# A nanobody against a calmodulin-like protein from Branchiostoma

A phenylalanine just short of the C terminus marked the binding site on the calmodulin-like protein from Branchiostoma. The site was mostly helical, with methionines and other nonpolar residues beside a stretch rich in glutamate.

Target sequence: MAGQLTDAQIAKMREQFVTFSQDGSGKVTADQMIQVYGALGIALSEEQKQEIRKAVLAVDPSGGPISADDYLARMQMTDSAMAAFKMFDKDNSGYIDKNEIIQGMAQLGMQVTEEEAEEMLQEADTDGDGRINYEEFAKTFQ

Starting nanobody: QVQLVESGGGLVQPGRSLRLSCAASGYIVDIFPMAWYRQAPGKQRELVASINSVDTTKYADSVKGRFTISRDNGKNTVYLQMNSLKPEDTAVYYCNVKPFSYWGQGTQVTVSS

Predicted structure:
Amino acid sequence: MAGQLTDAQIAKMREQFVTFSQDGSGKVTADQMIQVYGALGIALSEEQKQEIRKAVLAVDPSGGPISADDYLARMQMTDSAMAAFKMFDKDNSGYIDKNEIIQGMAQLGMQVTEEEAEEMLQEADTDGDGRINYEEFAKTFQ
Amino acid sequence: QVQLVESGGGLVQPGRSLRLSCAASGYIVDIFPMAWYRQAPGKQRELVASINSVDTTKYADSVKGRFTISRDNGKNTVYLQMNSLKPEDTAVYYCNVKPFSYWGQGTQVTVSS
Repeated sequence: MAGQLTDAQIAKMREQFVTFSQDGSGKVTADQMIQVYGALGIALSEEQKQEIRKAVLAVDPSGGPISADDYLARMQMTDSAMAAFKMFDKDNSGYIDKNEIIQGMAQLGMQVTEEEAEEMLQEADTDGDGRINYEEFAKTFQ
Repeated sequence: QVQLVESGGGLVQPGRSLRLSCAASGYIVDIFPMAWYRQAPGKQRELVASINSVDTTKYADSVKGRFTISRDNGKNTVYLQMNSLKPEDTAVYYCNVKPFSYWGQGTQVTVSS
């Protein structure tokens, strides 16, 4: 979400945080954040609204108002993890296997042996299925 | 081949400072969270500090206020500035890349009078 906004949209988002904060603090709740996206002209699906609510709770477990900076940093982290996962999971299977680790690390300029990739896979593969799903992958970005 | 290289360790007196470096190959530092761990003799390896691609940092309680993790993406390097060193900071310090848990060789830090 946040990683797809232009610099102009981000600047407008910061202005809208002030507009939709009822106390002028520049901090918004998840419901107010949804209004901010509406003011930017961005239509949100119900799934996207749920993602926004989760992001606010990740920043503040009480669900209280959060700043634009805190929201943008959290969304950029989520976008970065997904982008990295897609770099490895090129066929969109939803999983990264040993060969995909080797190929993806090579694209990043890091040559790994088959033995090194197996160790990497084993450490990341918490459910033991021999592959890394997005949830396992994303946990290490926190 | 080792593609994470720690440096900057040594023997120092209590109260002094050291700066550790972790040089990485490729563009790993731009994308992946990086961390410093340490392992003292007879103890388990423990997290010291971590930093992610948006400069969010975390620290062990025992080092908060004394240690600072930072990164320089142009040099593909992560640093650990260690101030006010204590004898209990004595350990081998390891650089680590997540999500795939790639480890460097480690650098020894010894704090002794």

The structures were computed, and every effect on binding was a prediction drawn from them rather than a measurement. Numbering ran sequentially along each chain, without an antibody scheme.

At the start, Phe100 in the binder's CDR3 loop sat among target Phe88, Ile101, Met105, Met120, Ile132 and Phe137. CDR1 lay against target Leu108, Met110 and Phe141, while CDR2 reached target Gln76 and Gln142.

## CDR3 and CDR1 over the nonpolar surface

Round 1 tried P99Y/F100M, and the modelled interaction got weaker. Binder Pro99 had rested on target Phe137, Thr140 and Phe141, next to the pocket holding binder Phe100. The variant could not be placed reliably, so its contacts were unknown, and neither CDR3 substitution could be blamed alone.

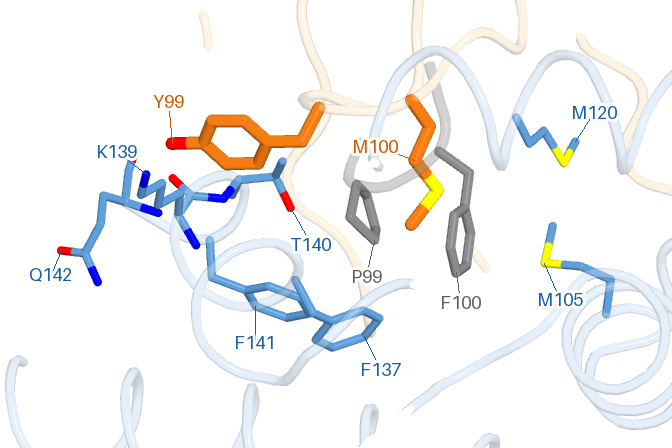
P99Y/F100M overlaid on the earlier pose near target Met120, Phe137 and Phe141, with old side chains gray, new ones orange and target residues blue. Throughout, dashed lines are the polar contacts of just the one model drawn; a bond that most other predictions lack is treated as absent in the text.

In round 2, P33E/S101P also weakened the modelled interaction. Pro33 in CDR1 had touched target Phe141, and Ser101 in CDR3 had touched target Glu123. No dependable pose emerged. A charge beside an aromatic ring, or a proline constraining CDR3, may have been costly.

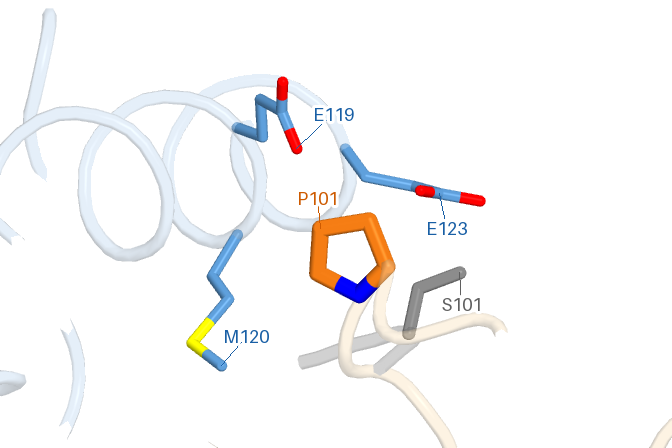
S101P overlaid on the earlier pose, with target Glu119, Met120 and Glu123.

Round 3, I31V/P99F, left the modelled interaction about the same. Binder residue 31 only grazed the target in either form. The new Phe99 reached target Met120 and Ile132 but gave up Phe141, while binder Phe100 lost target Phe88, Ile101 and Phe137. The adjacent rings may have competed for one pocket.

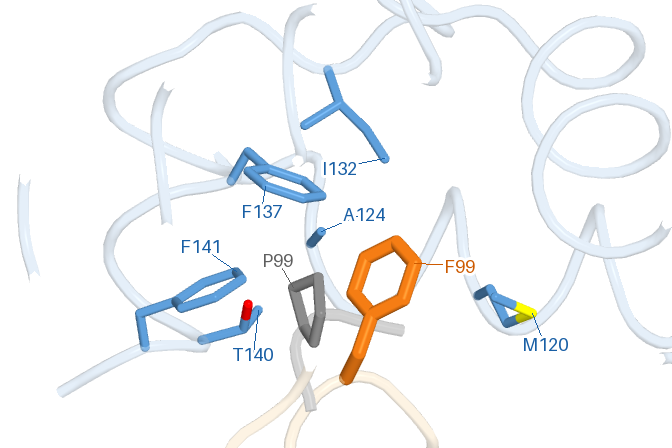
P99F with target Met120, Ile132, Phe137 and Phe141.

With G26L/S101H in round 4, the modelled interaction hardly changed. In CDR1, Leu26 lost glycine's faint contact with target Leu108 and Gly109, although binder Ser25 gained a hydrogen bond to the Leu108 backbone. Binder His101 lay against target Glu123 as serine had. The starting design remained the current lead.

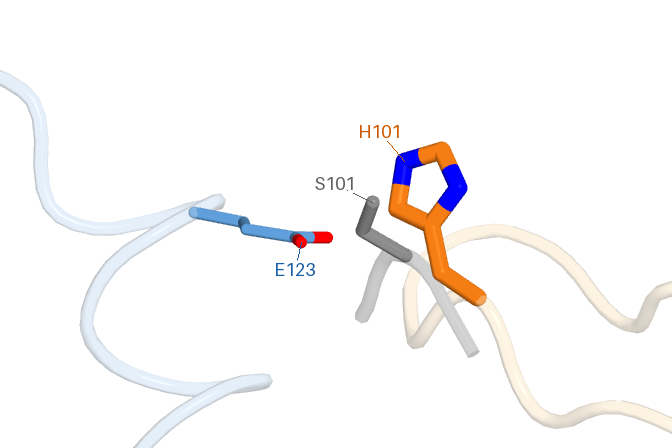
S101H beside target Glu123.

Round 5 made the single substitution F32L, and the modelled interaction got stronger. This CDR1 residue kept target Phe88 and Leu108 and exchanged Phe141 for Met105. Binder Ile31 settled against target Leu108, binder Pro33 reached target Thr140, and binder Asn52 gained a hydrogen bond to the target's Phe141 backbone. The smaller, still nonpolar leucine probably let the loops seat more closely. It was carried forward.

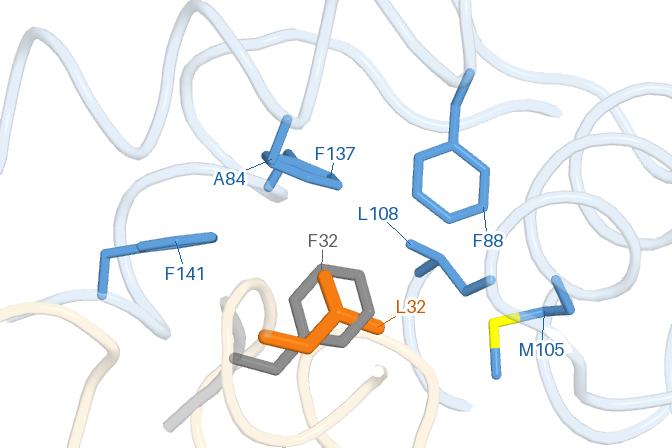
F32L among target Phe88, Met105, Leu108 and Phe141.

## The glutamate edge and the CDR2 side

T56V/Y102R, in round 6, made no appreciable difference to the modelled interaction. Binder Arg102 formed a salt bridge with target Glu116 and kept Met120, but lost tyrosine's contacts with Met110 and Val112. In CDR2, Val56 lost threonine's light touch on target Gln142, and binder Gln3 lost its hydrogen bond to target Gln111. Gains and losses may have cancelled.

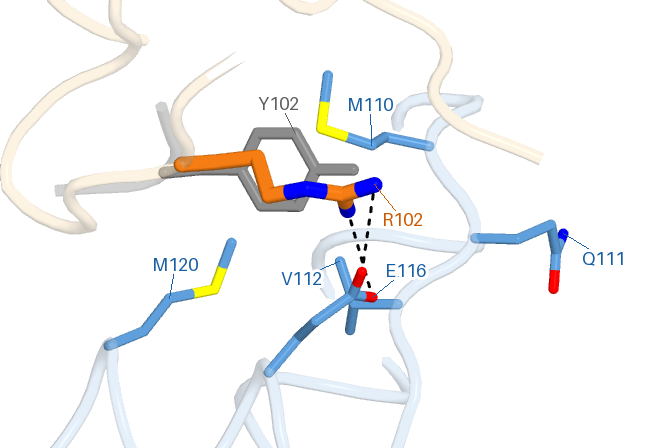
Y102R with target Met110, Val112, Glu116 and Met120.

Round 7 combined I31V/S53N and strengthened the modelled interaction. Binder Val31 retained target Ala84 and Leu108 and added Met87, a nonpolar setting suited to valine. In CDR2, Ser53 had hydrogen-bonded to target Ser80, whereas Asn53 only brushed Ser80 and Phe141. This round could not separate the two effects, and both substitutions entered the current lead.

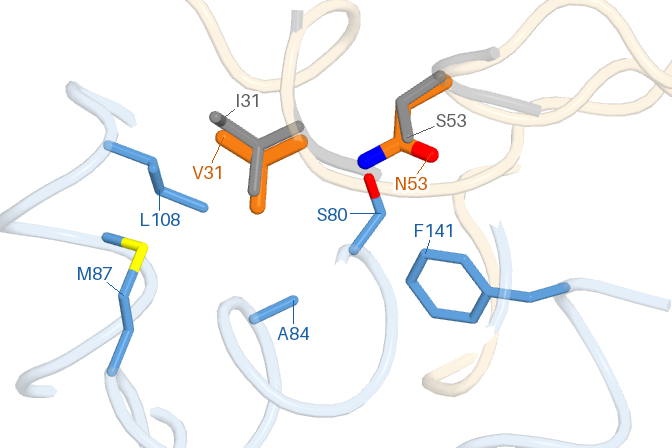
I31V/S53N with target Ser80, Ala84, Met87, Leu108 and Phe141.

After N52L/V54L in round 8, the modelled interaction was far weaker. Binder Leu52 touched target Met77 and Phe141, but its side chain could not make asparagine's hydrogen bond to the Phe141 backbone. Binder Val54 had rested on target Gln76 and Met77, while Leu54 merely skimmed Gln76 and Ser80. The missing bond, the looser fit or both probably mattered.

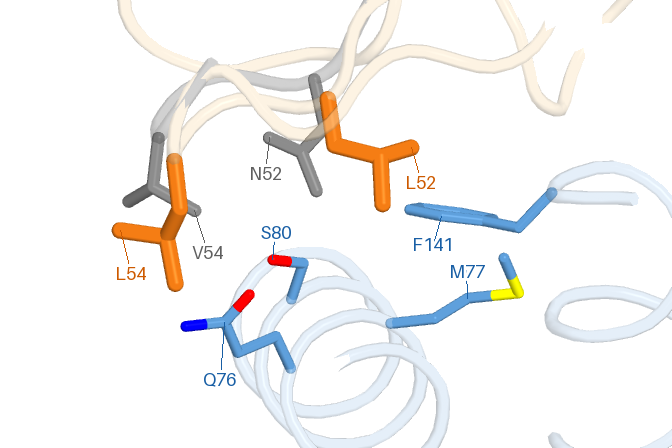
N52L/V54L with target Gln76, Met77, Ser80 and Phe141, the old binder overlaid on the new pose.

## Around target Leu108 and Glu123

Round 9 introduced Y27L/L32W, and the modelled interaction weakened sharply. In CDR1, Tyr27 had leaned on target Leu108 and shared a backbone hydrogen bond with it, while Leu32 had met target Phe88, Met105 and Leu108. The variant's placement was uncertain. Tryptophan may have been too bulky where leucine had outperformed phenylalanine, although Y27L could have contributed.

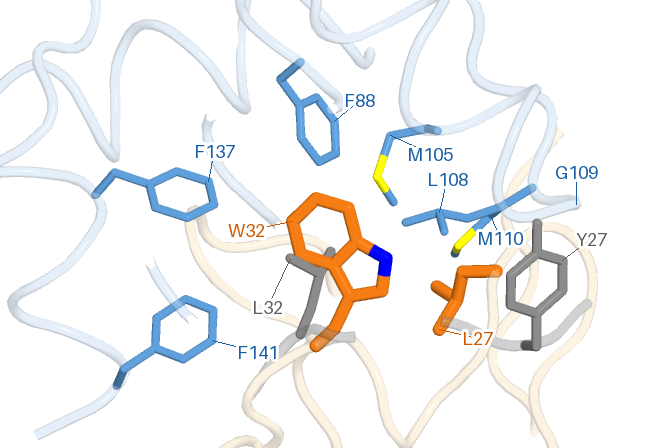
Y27L/L32W overlaid on the earlier pose, with target Phe88, Met105 and Leu108.

In round 10, N53Q/S101F gave a weaker modelled interaction. Binder Gln53 made fuller contact with target Ser80 and Phe141 than asparagine had. Binder Phe101 still touched target Glu123 but lacked the hydrogen bond that serine made in the current lead, and binder Leu32 lost target Met105. A nonpolar ring was plausibly a poor partner for glutamate.

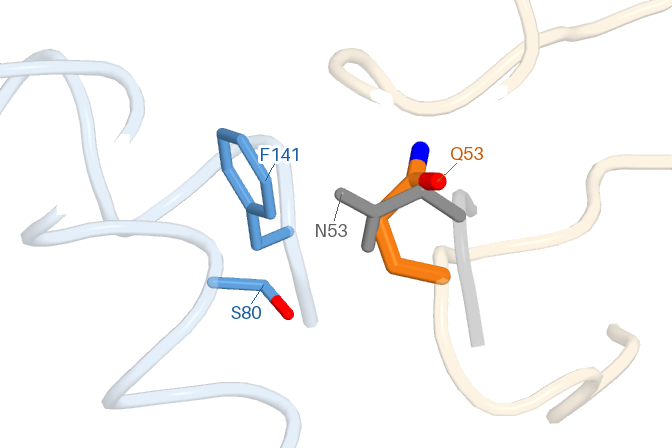
N53Q beside target Ser80 and Phe141.

Round 11 tested N52S/S101D, and again the modelled interaction got weaker. The shorter Ser52 lost the hydrogen bond to the target's Phe141 backbone, and Asp101 brought a negative charge close to target Glu123. Either could have accounted for the decline. Binder Tyr102 also slipped off target Glu116, though binder Lys58 gained packing against target Gln142.

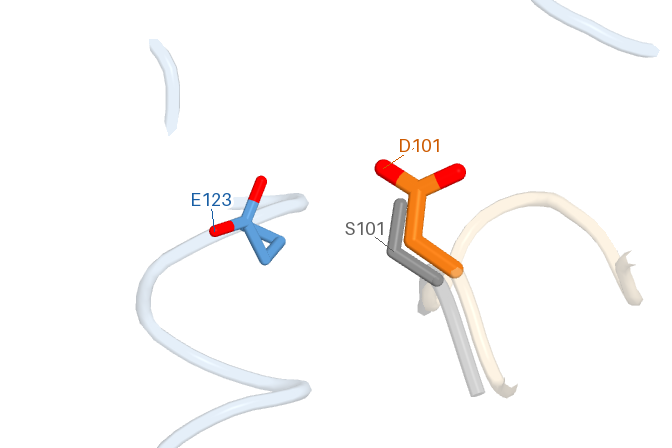
S101D beside target Glu123.

I28L/L32N, in round 12, made the modelled interaction much weaker. Binder Ile28 had lain against target Leu108 and Met110, beside the nonpolar patch under binder Leu32. There was no trustworthy pose to interpret, but burying a polar amide in that patch would probably be costly, and altered branching at position 28 may have added to the loss.

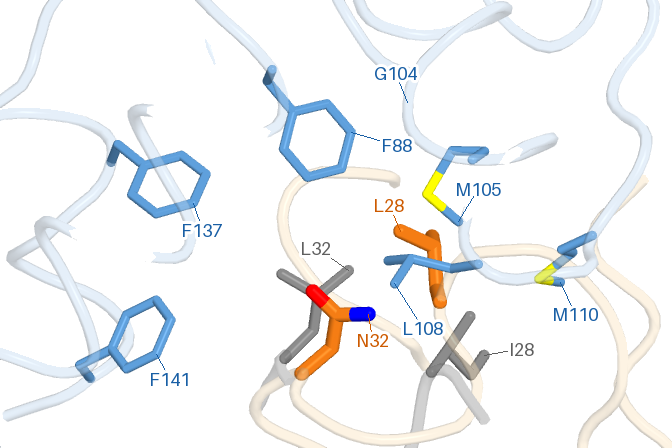
I28L/L32N overlaid on the earlier pose, with target Phe88, Met105, Leu108 and Met110.

Round 13 tried Y27F alone, and the modelled interaction held steady. Binder Phe27 kept both the packing and the backbone hydrogen bond with target Leu108, suggesting that the hydroxyl was dispensable. The current lead retained tyrosine.

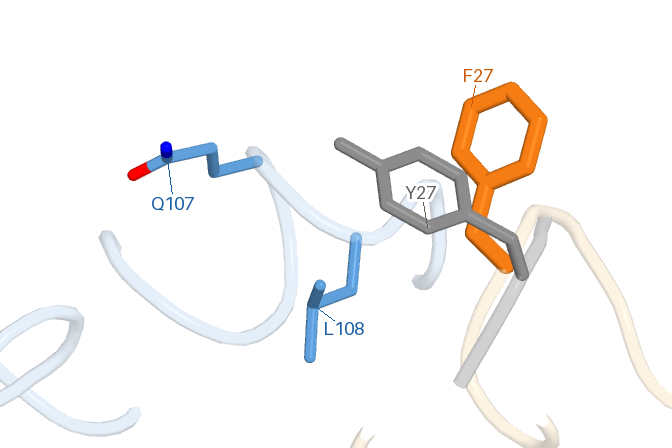
Y27F beside target Gln107 and Leu108.

With K58L/S101R in round 14, the modelled interaction grew stronger. In CDR2, Leu58 gave up lysine's hydrogen bond to the target's Gln142 backbone. Binder Arg101 replaced serine's contacts with target Glu123 by a hydrogen bond to that residue's backbone. The binder's N terminus also rearranged: Gln3 left target Met110 and Gln111, while Gln1 bonded to target Gln111 and Val2 to target Glu116. Both substitutions were kept.

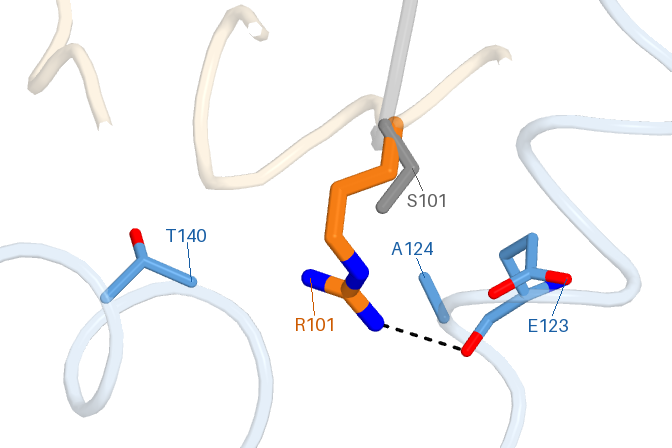
S101R with target Glu123, Ala124 and Thr140.

Round 15 made the reversal R101S, which weakened the modelled interaction. Serine recovered its contacts with target Glu123, and binder Leu32 and Tyr102 regained target Met105 and Met110, respectively, but the bonds from binder Gln1 and Val2 vanished. Arginine therefore contributed in its own right and stayed. Its positive charge may have suited this acidic edge, although no salt bridge appeared.

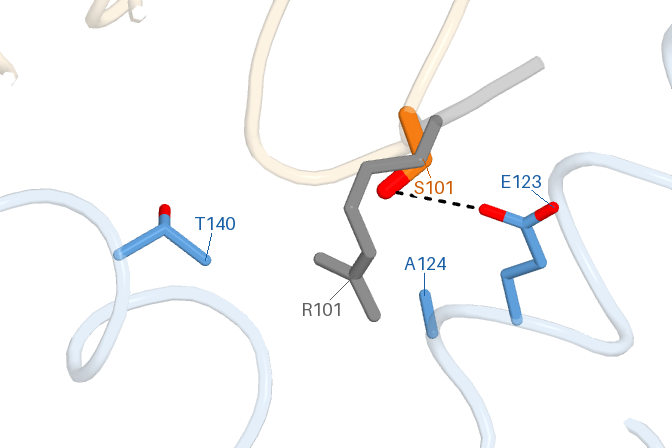
R101S with target Glu123, Ala124 and Thr140.

In round 16, the reversal V31I left the modelled interaction weaker. Isoleucine added target Ala84 to valine's contacts with Met87 and Leu108, so local packing did not explain the result. Binder Arg101 and Tyr102 gained some packing, but Gln1 and Val2 again lost their bonds. The larger side chain may have shifted how the whole nanobody sat.

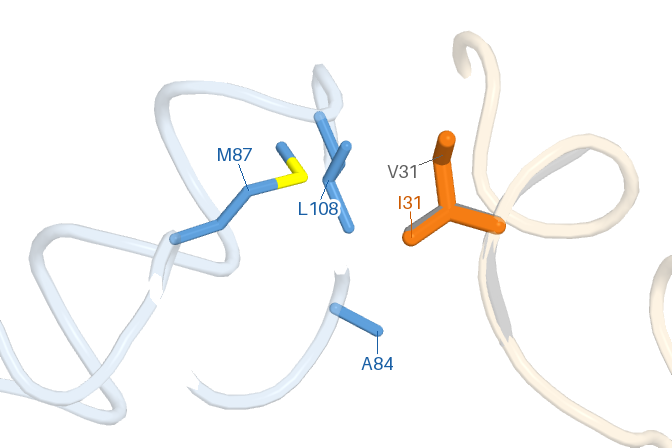
V31I with target Ala84, Met87 and Leu108.

## The whole interface

The best design came from round 14 and carried I31V/F32L/S53N/K58L/S101R. Its modelled interaction was far stronger than that of the starting nanobody, with moderate confidence in the predicted interface.

Final sequence: QVQLVESGGGLVQPGRSLRLSCAASGYIVDVLPMAWYRQAPGKQRELVASINNVDTTLYADSVKGRFTISRDNGKNTVYLQMNSLKPEDTAVYYCNVKPFRYWGQGTQVTVSS

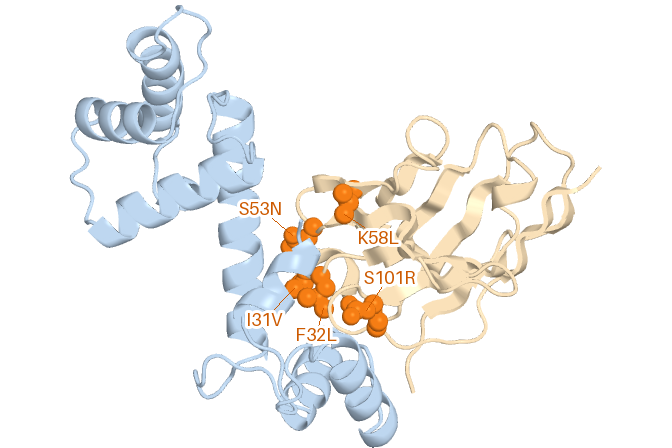
The final complex, with the target pale blue, the binder pale orange and side chains that differ from the start as orange spheres.

The predictions favored a nonpolar center with carefully sized side chains. Binder Phe100 filled the target pocket lined by Phe88, Met105, Met120 and Phe137. Binder Ile28, Pro33 and Pro99 packed nearby, though none of these positions was varied alone. Single substitutions supported leucine over phenylalanine at binder position 32 and valine over isoleucine at 31, while either tyrosine or phenylalanine served at 27.

At the edges, the predictions favored hydrogen-bonding partners: binder Arg101 by target Glu123 and, less certainly, binder Asn52 at the target's Phe141 backbone. Asn53 and Leu58 had no separately demonstrated benefit. Paired substitutions suggested what to avoid in the binder: a very bulky or polar residue at 32, loss of the amide at 52, an aspartate, phenylalanine or proline at 101, and replacing Pro99 and Phe100 together.